Client: The target is a DUF4878 domain-containing protein from a Thermoleophilaceae bacterium.

Target sequence: MEGAREAAEGYVQALKDGDGETACELLTRGAVDELEDRTRTDCADSLGALFGAVEGASEDLERLEVTDVNVAGRVATATISGGPGGRVTKELAKEGEEWRLTSPIGG

Starting binder: SYFFFFYSDDKEVVLREIVKFLKKFAKKKKVDKKFKKKAISVLKEYYDDPSIDIDKKLNKLAKGRPLKEKKFVFLILIAVRLYLN

Co-folded model of the target and the binder:
Amino acid sequence: MEGAREAAEGYVQALKDGDGETACELLTRGAVDELEDRTRTDCADSLGALFGAVEGASEDLERLEVTDVNVAGRVATATISGGPGGRVTKELAKEGEEWRLTSPIGG
Amino acid sequence: SYFFFFYSDDKEVVLREIVKFLKKFAKKKKVDKKFKKKAISVLKEYYDDPSIDIDKKLNKLAKGRPLKEKKFVFLILIAVRLYLN
Repeated sequence: MEGAREAAEGYVQALKDGDGETACELLTRGAVDELEDRTRTDCADSLGALFGAVEGASEDLERLEVTDVNVAGRVATATISGGPGGRVTKELAKEGEEWRLTSPIGG
Repeated sequence: SYFFFFYSDDKEVVLREIVKFLKKFAKKKKVDKKFKKKAISVLKEYYDDPSIDIDKKLNKLAKGRPLKEKKFVFLILIAVRLYLN
């Protein structure tokens, strides 16, 4: 519970900071591999470009927050609220002792 | 609209939101208006015909351009690969 919330909050903070390297550390290995395959670019550069562009183009970034976390064994969901599009639900999985997001985009 | 991490099955909606996002970025980062229009046109051309080598077209367009415009092209390519593929 605490670990899953901390991971989701860290990801939101990495977005706010435009910090692709930190964001990538919070993704599962499978998510990183898929992202790098799809973008043909290493994870930190891919998310750095995307998150940096969001920071530069958004006025309401500070309102993003993790509002709900549900844990079921080694899987969790986190709801991110405060964006103009409403709530987004992200899935997390536990890899060893660390909670990580299973996707960089989507729910 | 500023943060399109939402999944959408409607690719026209996805394209529209990407274009809005790119226009805001270009305005804030002061990307040249003509360059912005050409790059977005290539994106729309790719949407209509995915057999186009968008990587080659956009990288050729950005050749010799300032860093901000190279970053704009890179951003388009990342967005295409993550949301439109």

Consultant: All structures and binding effects here are computed predictions, not measurements.

Client: Binder loop residue Phe6 grazes target Gly106, and Phe25, in helix 1, rests on target Ala53. Does the F6M, F25V variant gain or lose affinity?

Consultant: It gains predicted affinity and becomes the incumbent, keeping both edits. Met6 and Val25 touch the same partners, so the contacts don't explain the gain.

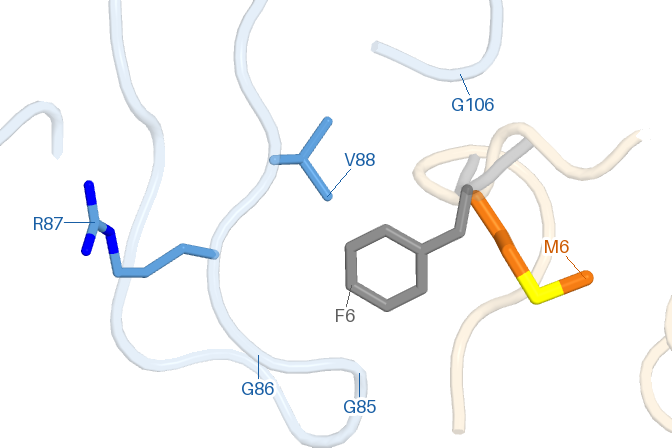
F6M near target Val88 and Gly106, with the old side chain gray, the new orange and target residues blue. Dashes in these pictures mark polar contacts in a single prediction; the text follows the consensus of the predictions, so the two can differ.

Client: Binder loop residue Phe4 touches target Leu15 and Phe51 and shares a backbone hydrogen bond with Gly106. Ile78, in helix 4, meets target Thr39, Ser46 and Leu50. Does F4A with I78V match, exceed or trail the incumbent?

Consultant: It trails in predicted binding. Ala4 only brushes target Gly85, and Val78 keeps just Ser46. Lost nonpolar contact is the likely cost.

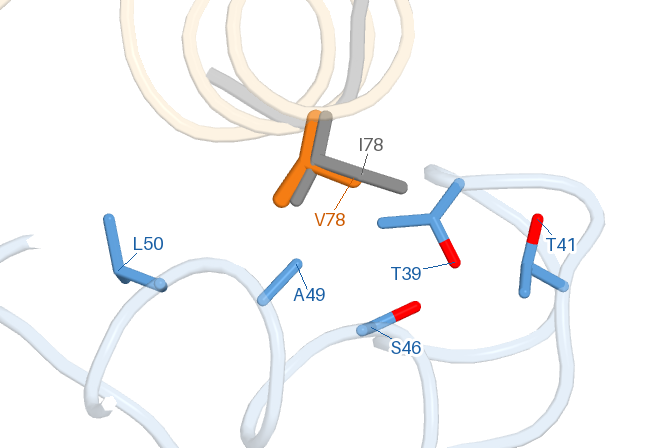
I78V near target Thr39, Ser46 and Leu50.

Client: Binder Tyr2 lies against target Val54, Asp60, Leu61 and Pro84, hydrogen-bonding to Ser58. Phe74, in helix 4, covers target Thr41 and Ala49. Which way does Y2R with F74Y move binding?

Consultant: Downward, as modelled. Arg2 skims target Pro84 and Gly85, while Tyr74 keeps only Ala49. Either edit could be responsible.

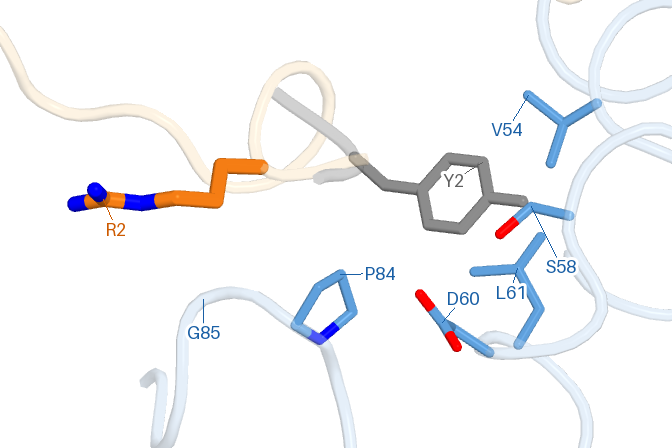
Y2R near target Val54, Ser58 and Pro84.

Client: Binder Tyr83, in helix 4, leans on target Ile105. Does Y83F damage binding?

Consultant: No, predicted binding is stable, and the incumbent stays. Phe83 still meets target Ile105, suggesting the hydroxyl is dispensable.

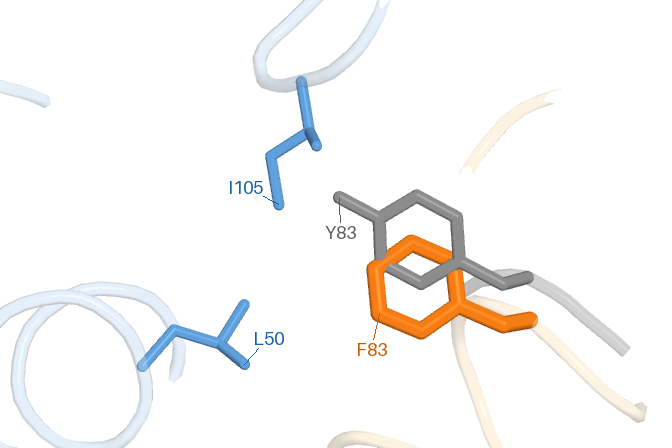
Y83F near target Leu50 and Ile105.

Client: Binder loop residue Tyr7 brushes target Gly106 and Gly107. Leu75, in helix 4, sits against target Leu50 and Ala53. Does Y7H with L75K gain or lose affinity?

Consultant: It loses heavily in the prediction. His7 has no lasting contact, and Lys75 trades its packing for a hydrogen bond to target Ala49's backbone. A charge probably suits this nonpolar patch poorly.

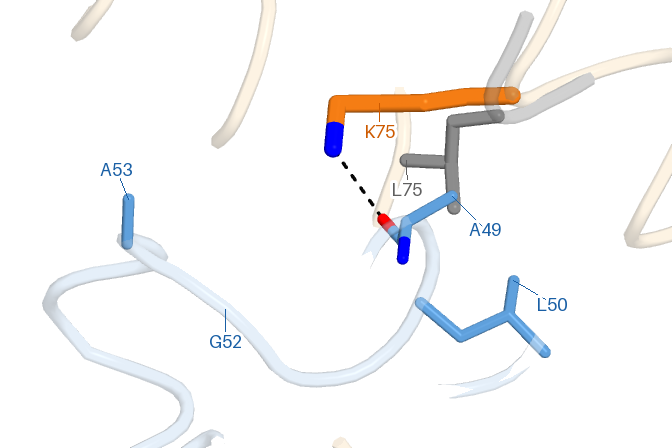
L75K near target Ala49, Leu50 and Ala53.

Client: How does L75K with F4Y compare with the incumbent, where binder Phe4 meets target Leu15, Phe51 and Gly106?

Consultant: Predicted binding falls far short. Tyr4 moves to target Gly83 and Pro84, and Lys75 again bonds to Ala49's backbone. Large losses in both pairings implicate L75K, without isolating it.

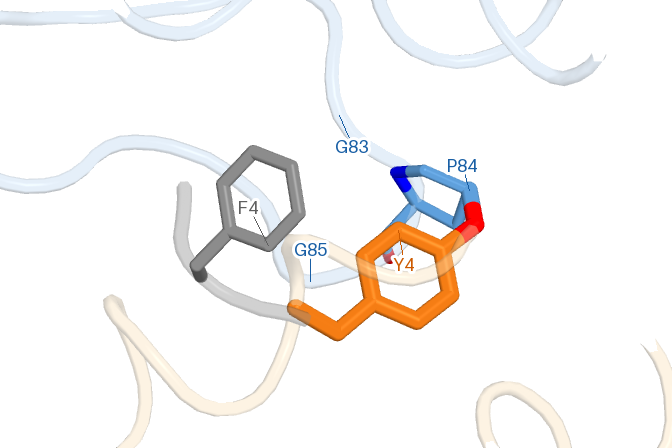
F4Y near target Gly83 and Pro84, with the old binder overlaid on the new pose.

Client: Binder Tyr7 skims target Gly106 and Gly107, and Tyr83 contacts target Ile105. Where does Y7L with Y83L take binding?

Consultant: Down, by prediction. Leu7 settles against target Gly106, but Leu83 scarcely reaches Ile105. Position 83 may need a ring, though Y7L could also contribute.

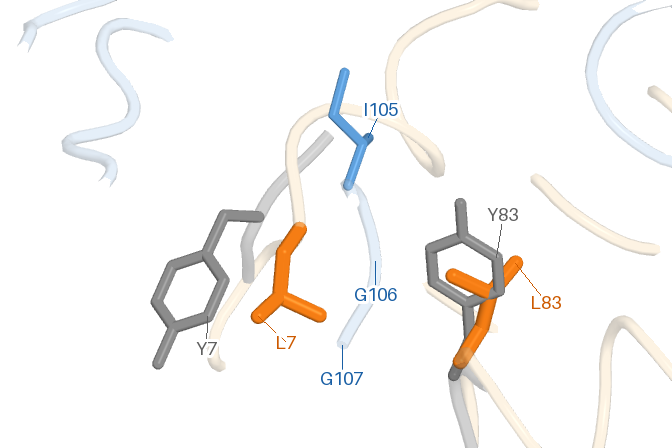
Y7L and Y83L near target Ile105 to Gly107, with the old binder overlaid on the new pose.

Client: Binder Tyr2 spans the target's Val54 to Leu61 stretch and Pro84, while Ile78 meets target Thr39, Ser46 and Leu50. Does Y2S with I78Q hurt binding?

Consultant: Yes, modelled binding suffers. Ser2 only grazes target Pro84. Gln78 touches target Thr39 and Leu50 and hydrogen-bonds to Thr41 and Ser46, but those bonds may not repay the cost of burying an amide.

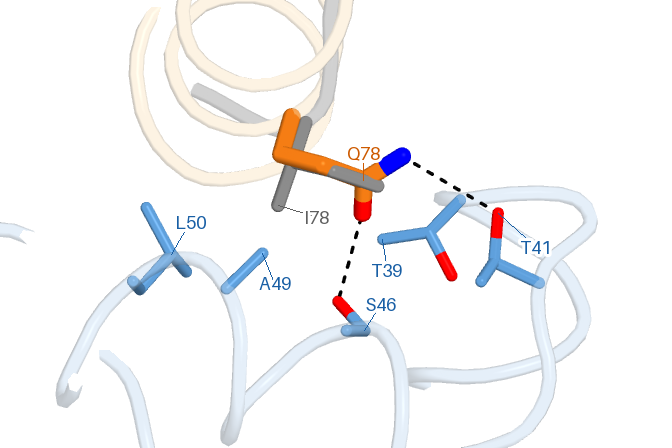
I78Q near target Thr39, Thr41, Ser46 and Leu50.

Client: Does Y2N alone, replacing that same well-connected binder tyrosine, gain or lose affinity?

Consultant: Neither; predicted affinity is about unchanged, and the incumbent stays. Asn2 merely brushes target Leu61 and Leu64. Tyr2's contacts therefore look expendable, which casts suspicion on F74Y and I78Q in the earlier pairs.

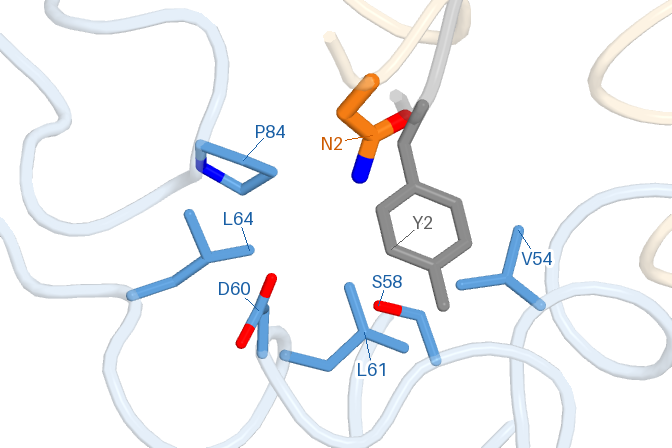
Y2N near target Ser58, Leu61 and Leu64.

Client: Binder Phe74 covers target Thr41 and Ala49. Arg81, in helix 4, lies against target Thr39 and hydrogen-bonds to its backbone, near the like-charged Arg40. How does F74L with R81V measure against the incumbent?

Consultant: It falls far short in predicted binding, and the pose shifts. Leu74 meets target Thr39 and Thr41, and Val81 meets Glu34 and Arg38. Valine's side chain cannot make the hydrogen bond, which may have held the helix in place.

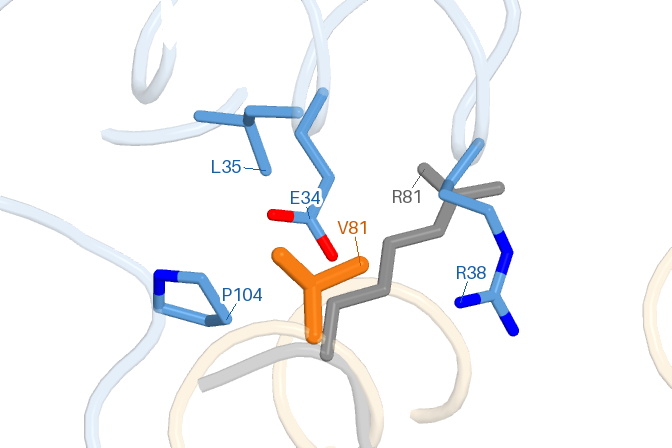
R81V near target Glu34 and Arg38, with the old binder overlaid on the new pose.

Client: Binder loop residue Phe5 nestles among target Leu15, Leu64, Ile80 and Val88, with Phe74 over target Thr41 and Ala49. Which way does F5W with F74P send binding?

Consultant: Sharply downward in the prediction. Trp5 keeps those partners, while Pro74 makes no sustained contact. Proline is the likelier cause, since it removes the ring and can distort a helix.

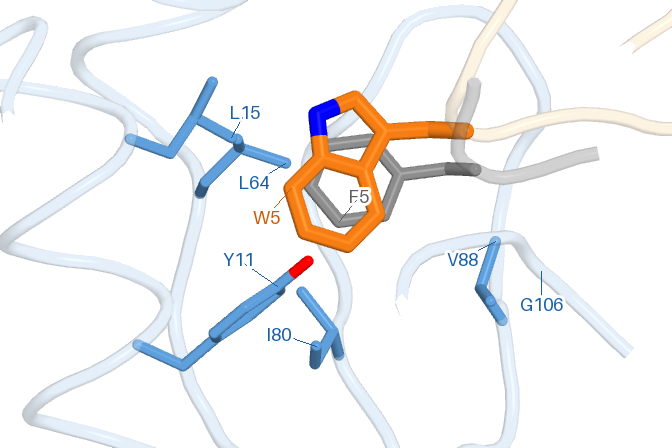
F5W near target Leu15, Leu64, Ile80 and Val88.

Client: Binder Arg81 bonds to target Thr39's backbone, close to target Arg40. Does R81M alone damage binding?

Consultant: Yes, predicted binding suffers severely, and the binder cannot be placed reliably. Methionine offers length but no side-chain hydrogen-bond donor, so arginine's polar tip apparently matters more than any repulsion from target Arg40.

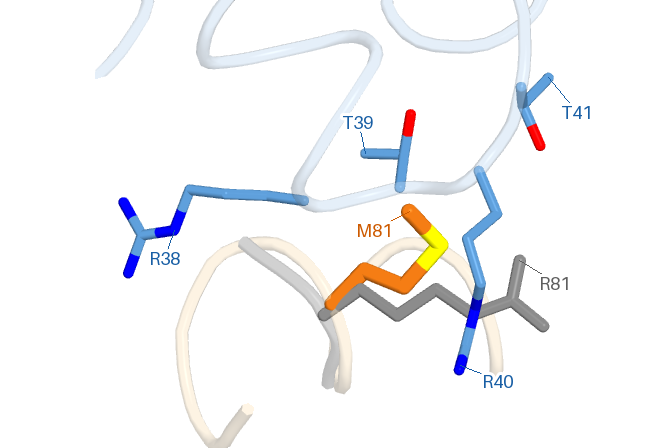
R81M near target Thr39 and Arg40, with the variant overlaid on the earlier pose.

Client: The binder's terminal Asn85 lightly touches target Arg38. Does N85D gain or lose affinity?

Consultant: It gains predicted affinity and becomes the incumbent. Asp85 still only grazes target Arg38. Opposite charges may help, although no salt bridge appears.

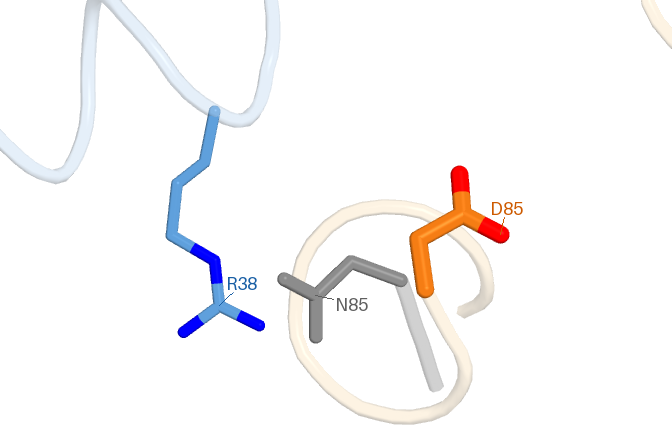
N85D near target Arg38.

Client: Binder Phe4 now meets target Leu15, Val54 and Ile105, keeping its backbone bond to Gly106. Phe21, in helix 1, touches target Val54. Does F4K with F21A match, beat or trail the incumbent?

Consultant: It trails far behind in modelled binding. Lys4 just skims target Pro84, and Ala21 loses steady contact. Stripping both rings from nonpolar surface probably explains it.

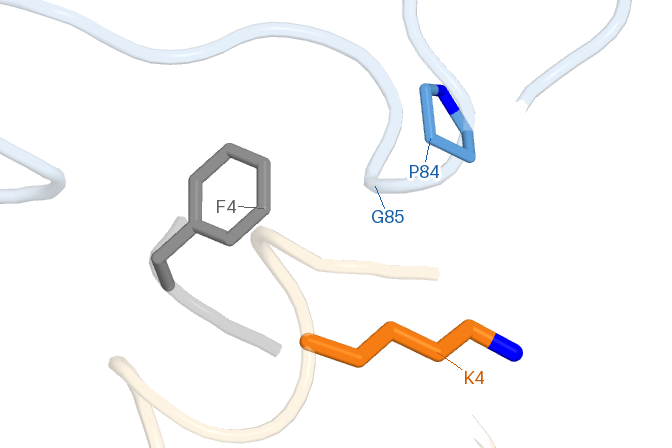
F4K near target Pro84 and Gly85, with the old binder overlaid on the new pose.

Client: Binder Lys28, in helix 1, brushes target Gly56 and Ala57, while Ile78 contacts target Thr39 and Ser46. Which way does K28R with I78V move binding?

Consultant: Neither way appreciably, as predicted, so the incumbent stays. Arg28 skims target Ala53 through Ala57, and Val78 meets Ser46 and Leu50. Valine seems tolerable here, pointing toward F4A in the earlier loss, unless Arg28 masks a cost.

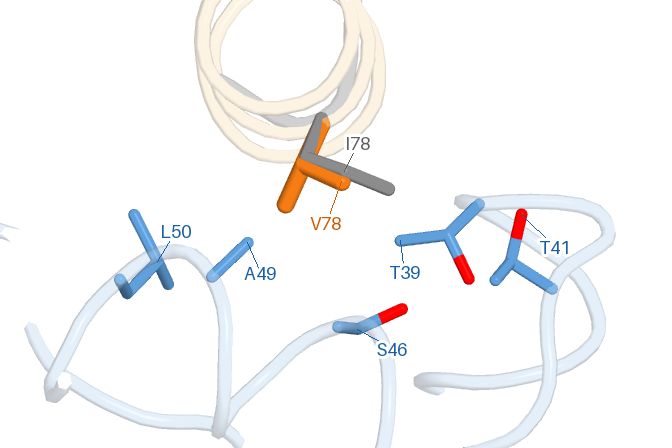
I78V near target Thr39, Ser46 and Leu50.

Client: Binder Ala79, in helix 4, has no regular target contact, and Lys28 grazes target Gly56 and Ala57. Does K28R with A79L damage binding?

Consultant: No, predicted binding improves, making this the incumbent. Leu79 reaches target Leu50, and Arg28 touches Ala57 and hydrogen-bonds to Ala53's backbone. Binder Lys29 also engages target Gly52 and Ala53. Added nonpolar packing and backbone bonds may both help; neither edit is isolated.

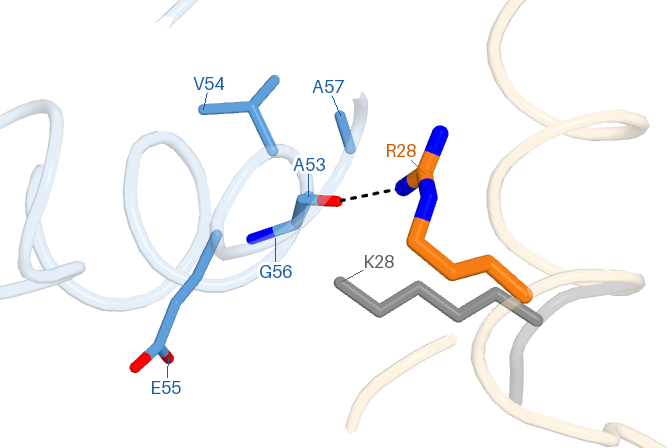
K28R near target Ala53, Gly56 and Ala57.

Client: Binder Lys29, in helix 1, hydrogen-bonds to target Gly52's backbone and rests on Ala53. Does K29T gain or lose affinity?

Consultant: It loses a great deal of predicted affinity. Thr29 is probably too short to hold contact, and binder Arg28 moves its backbone bond from target Ala53 to Gly56.

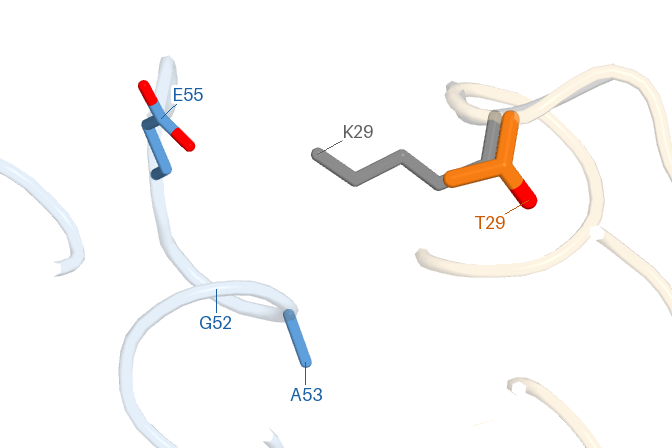
K29T near target Gly52, Ala53 and Glu55.

Client: Which design is best overall?

Consultant: The one carrying F6M, F25V, K28R, A79L and N85D. Its predicted binding is far better than the start's, with a confidently modelled interface.

Final binder: SYFFFMYSDDKEVVLREIVKFLKKVAKRKKVDKKFKKKAISVLKEYYDDPSIDIDKKLNKLAKGRPLKEKKFVFLILILVRLYLD

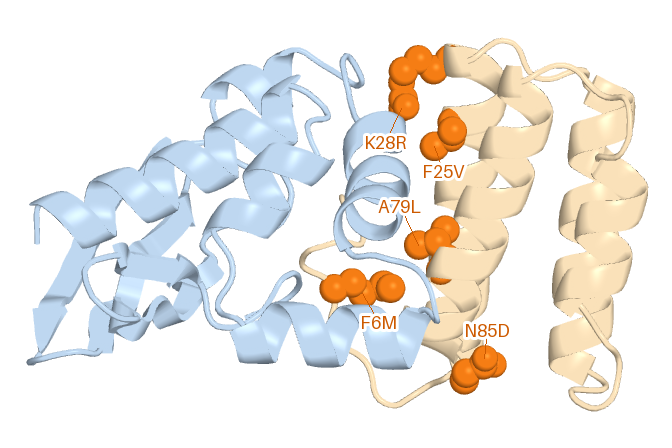
The final complex, with the target pale blue, the binder pale orange and changed side chains as orange spheres.

Client: What does this target want from a binder?

Consultant: The predictions favor nonpolar packing flanked by long hydrogen-bond donors. Single edits support binder Arg81 reaching target Thr39's backbone, Lys29 reaching target Gly52's backbone, and an acidic residue at 85 near target Arg38. Arg28 adds a bond to target Ala53.

Paired edits suggest keeping binder Phe74, Leu75, Ile78 and Leu79 against the target surface around Thr39, Ala49, Leu50 and Ala53, along with Phe4, Phe21 and a ring at 83 beside target Ile105. Binder position 2 is more forgiving than its contacts imply.

The predictions argue against losing the donor at binder position 81, shortening 29 and, less directly, placing a charge at 75, proline at 74 or an amide at 78.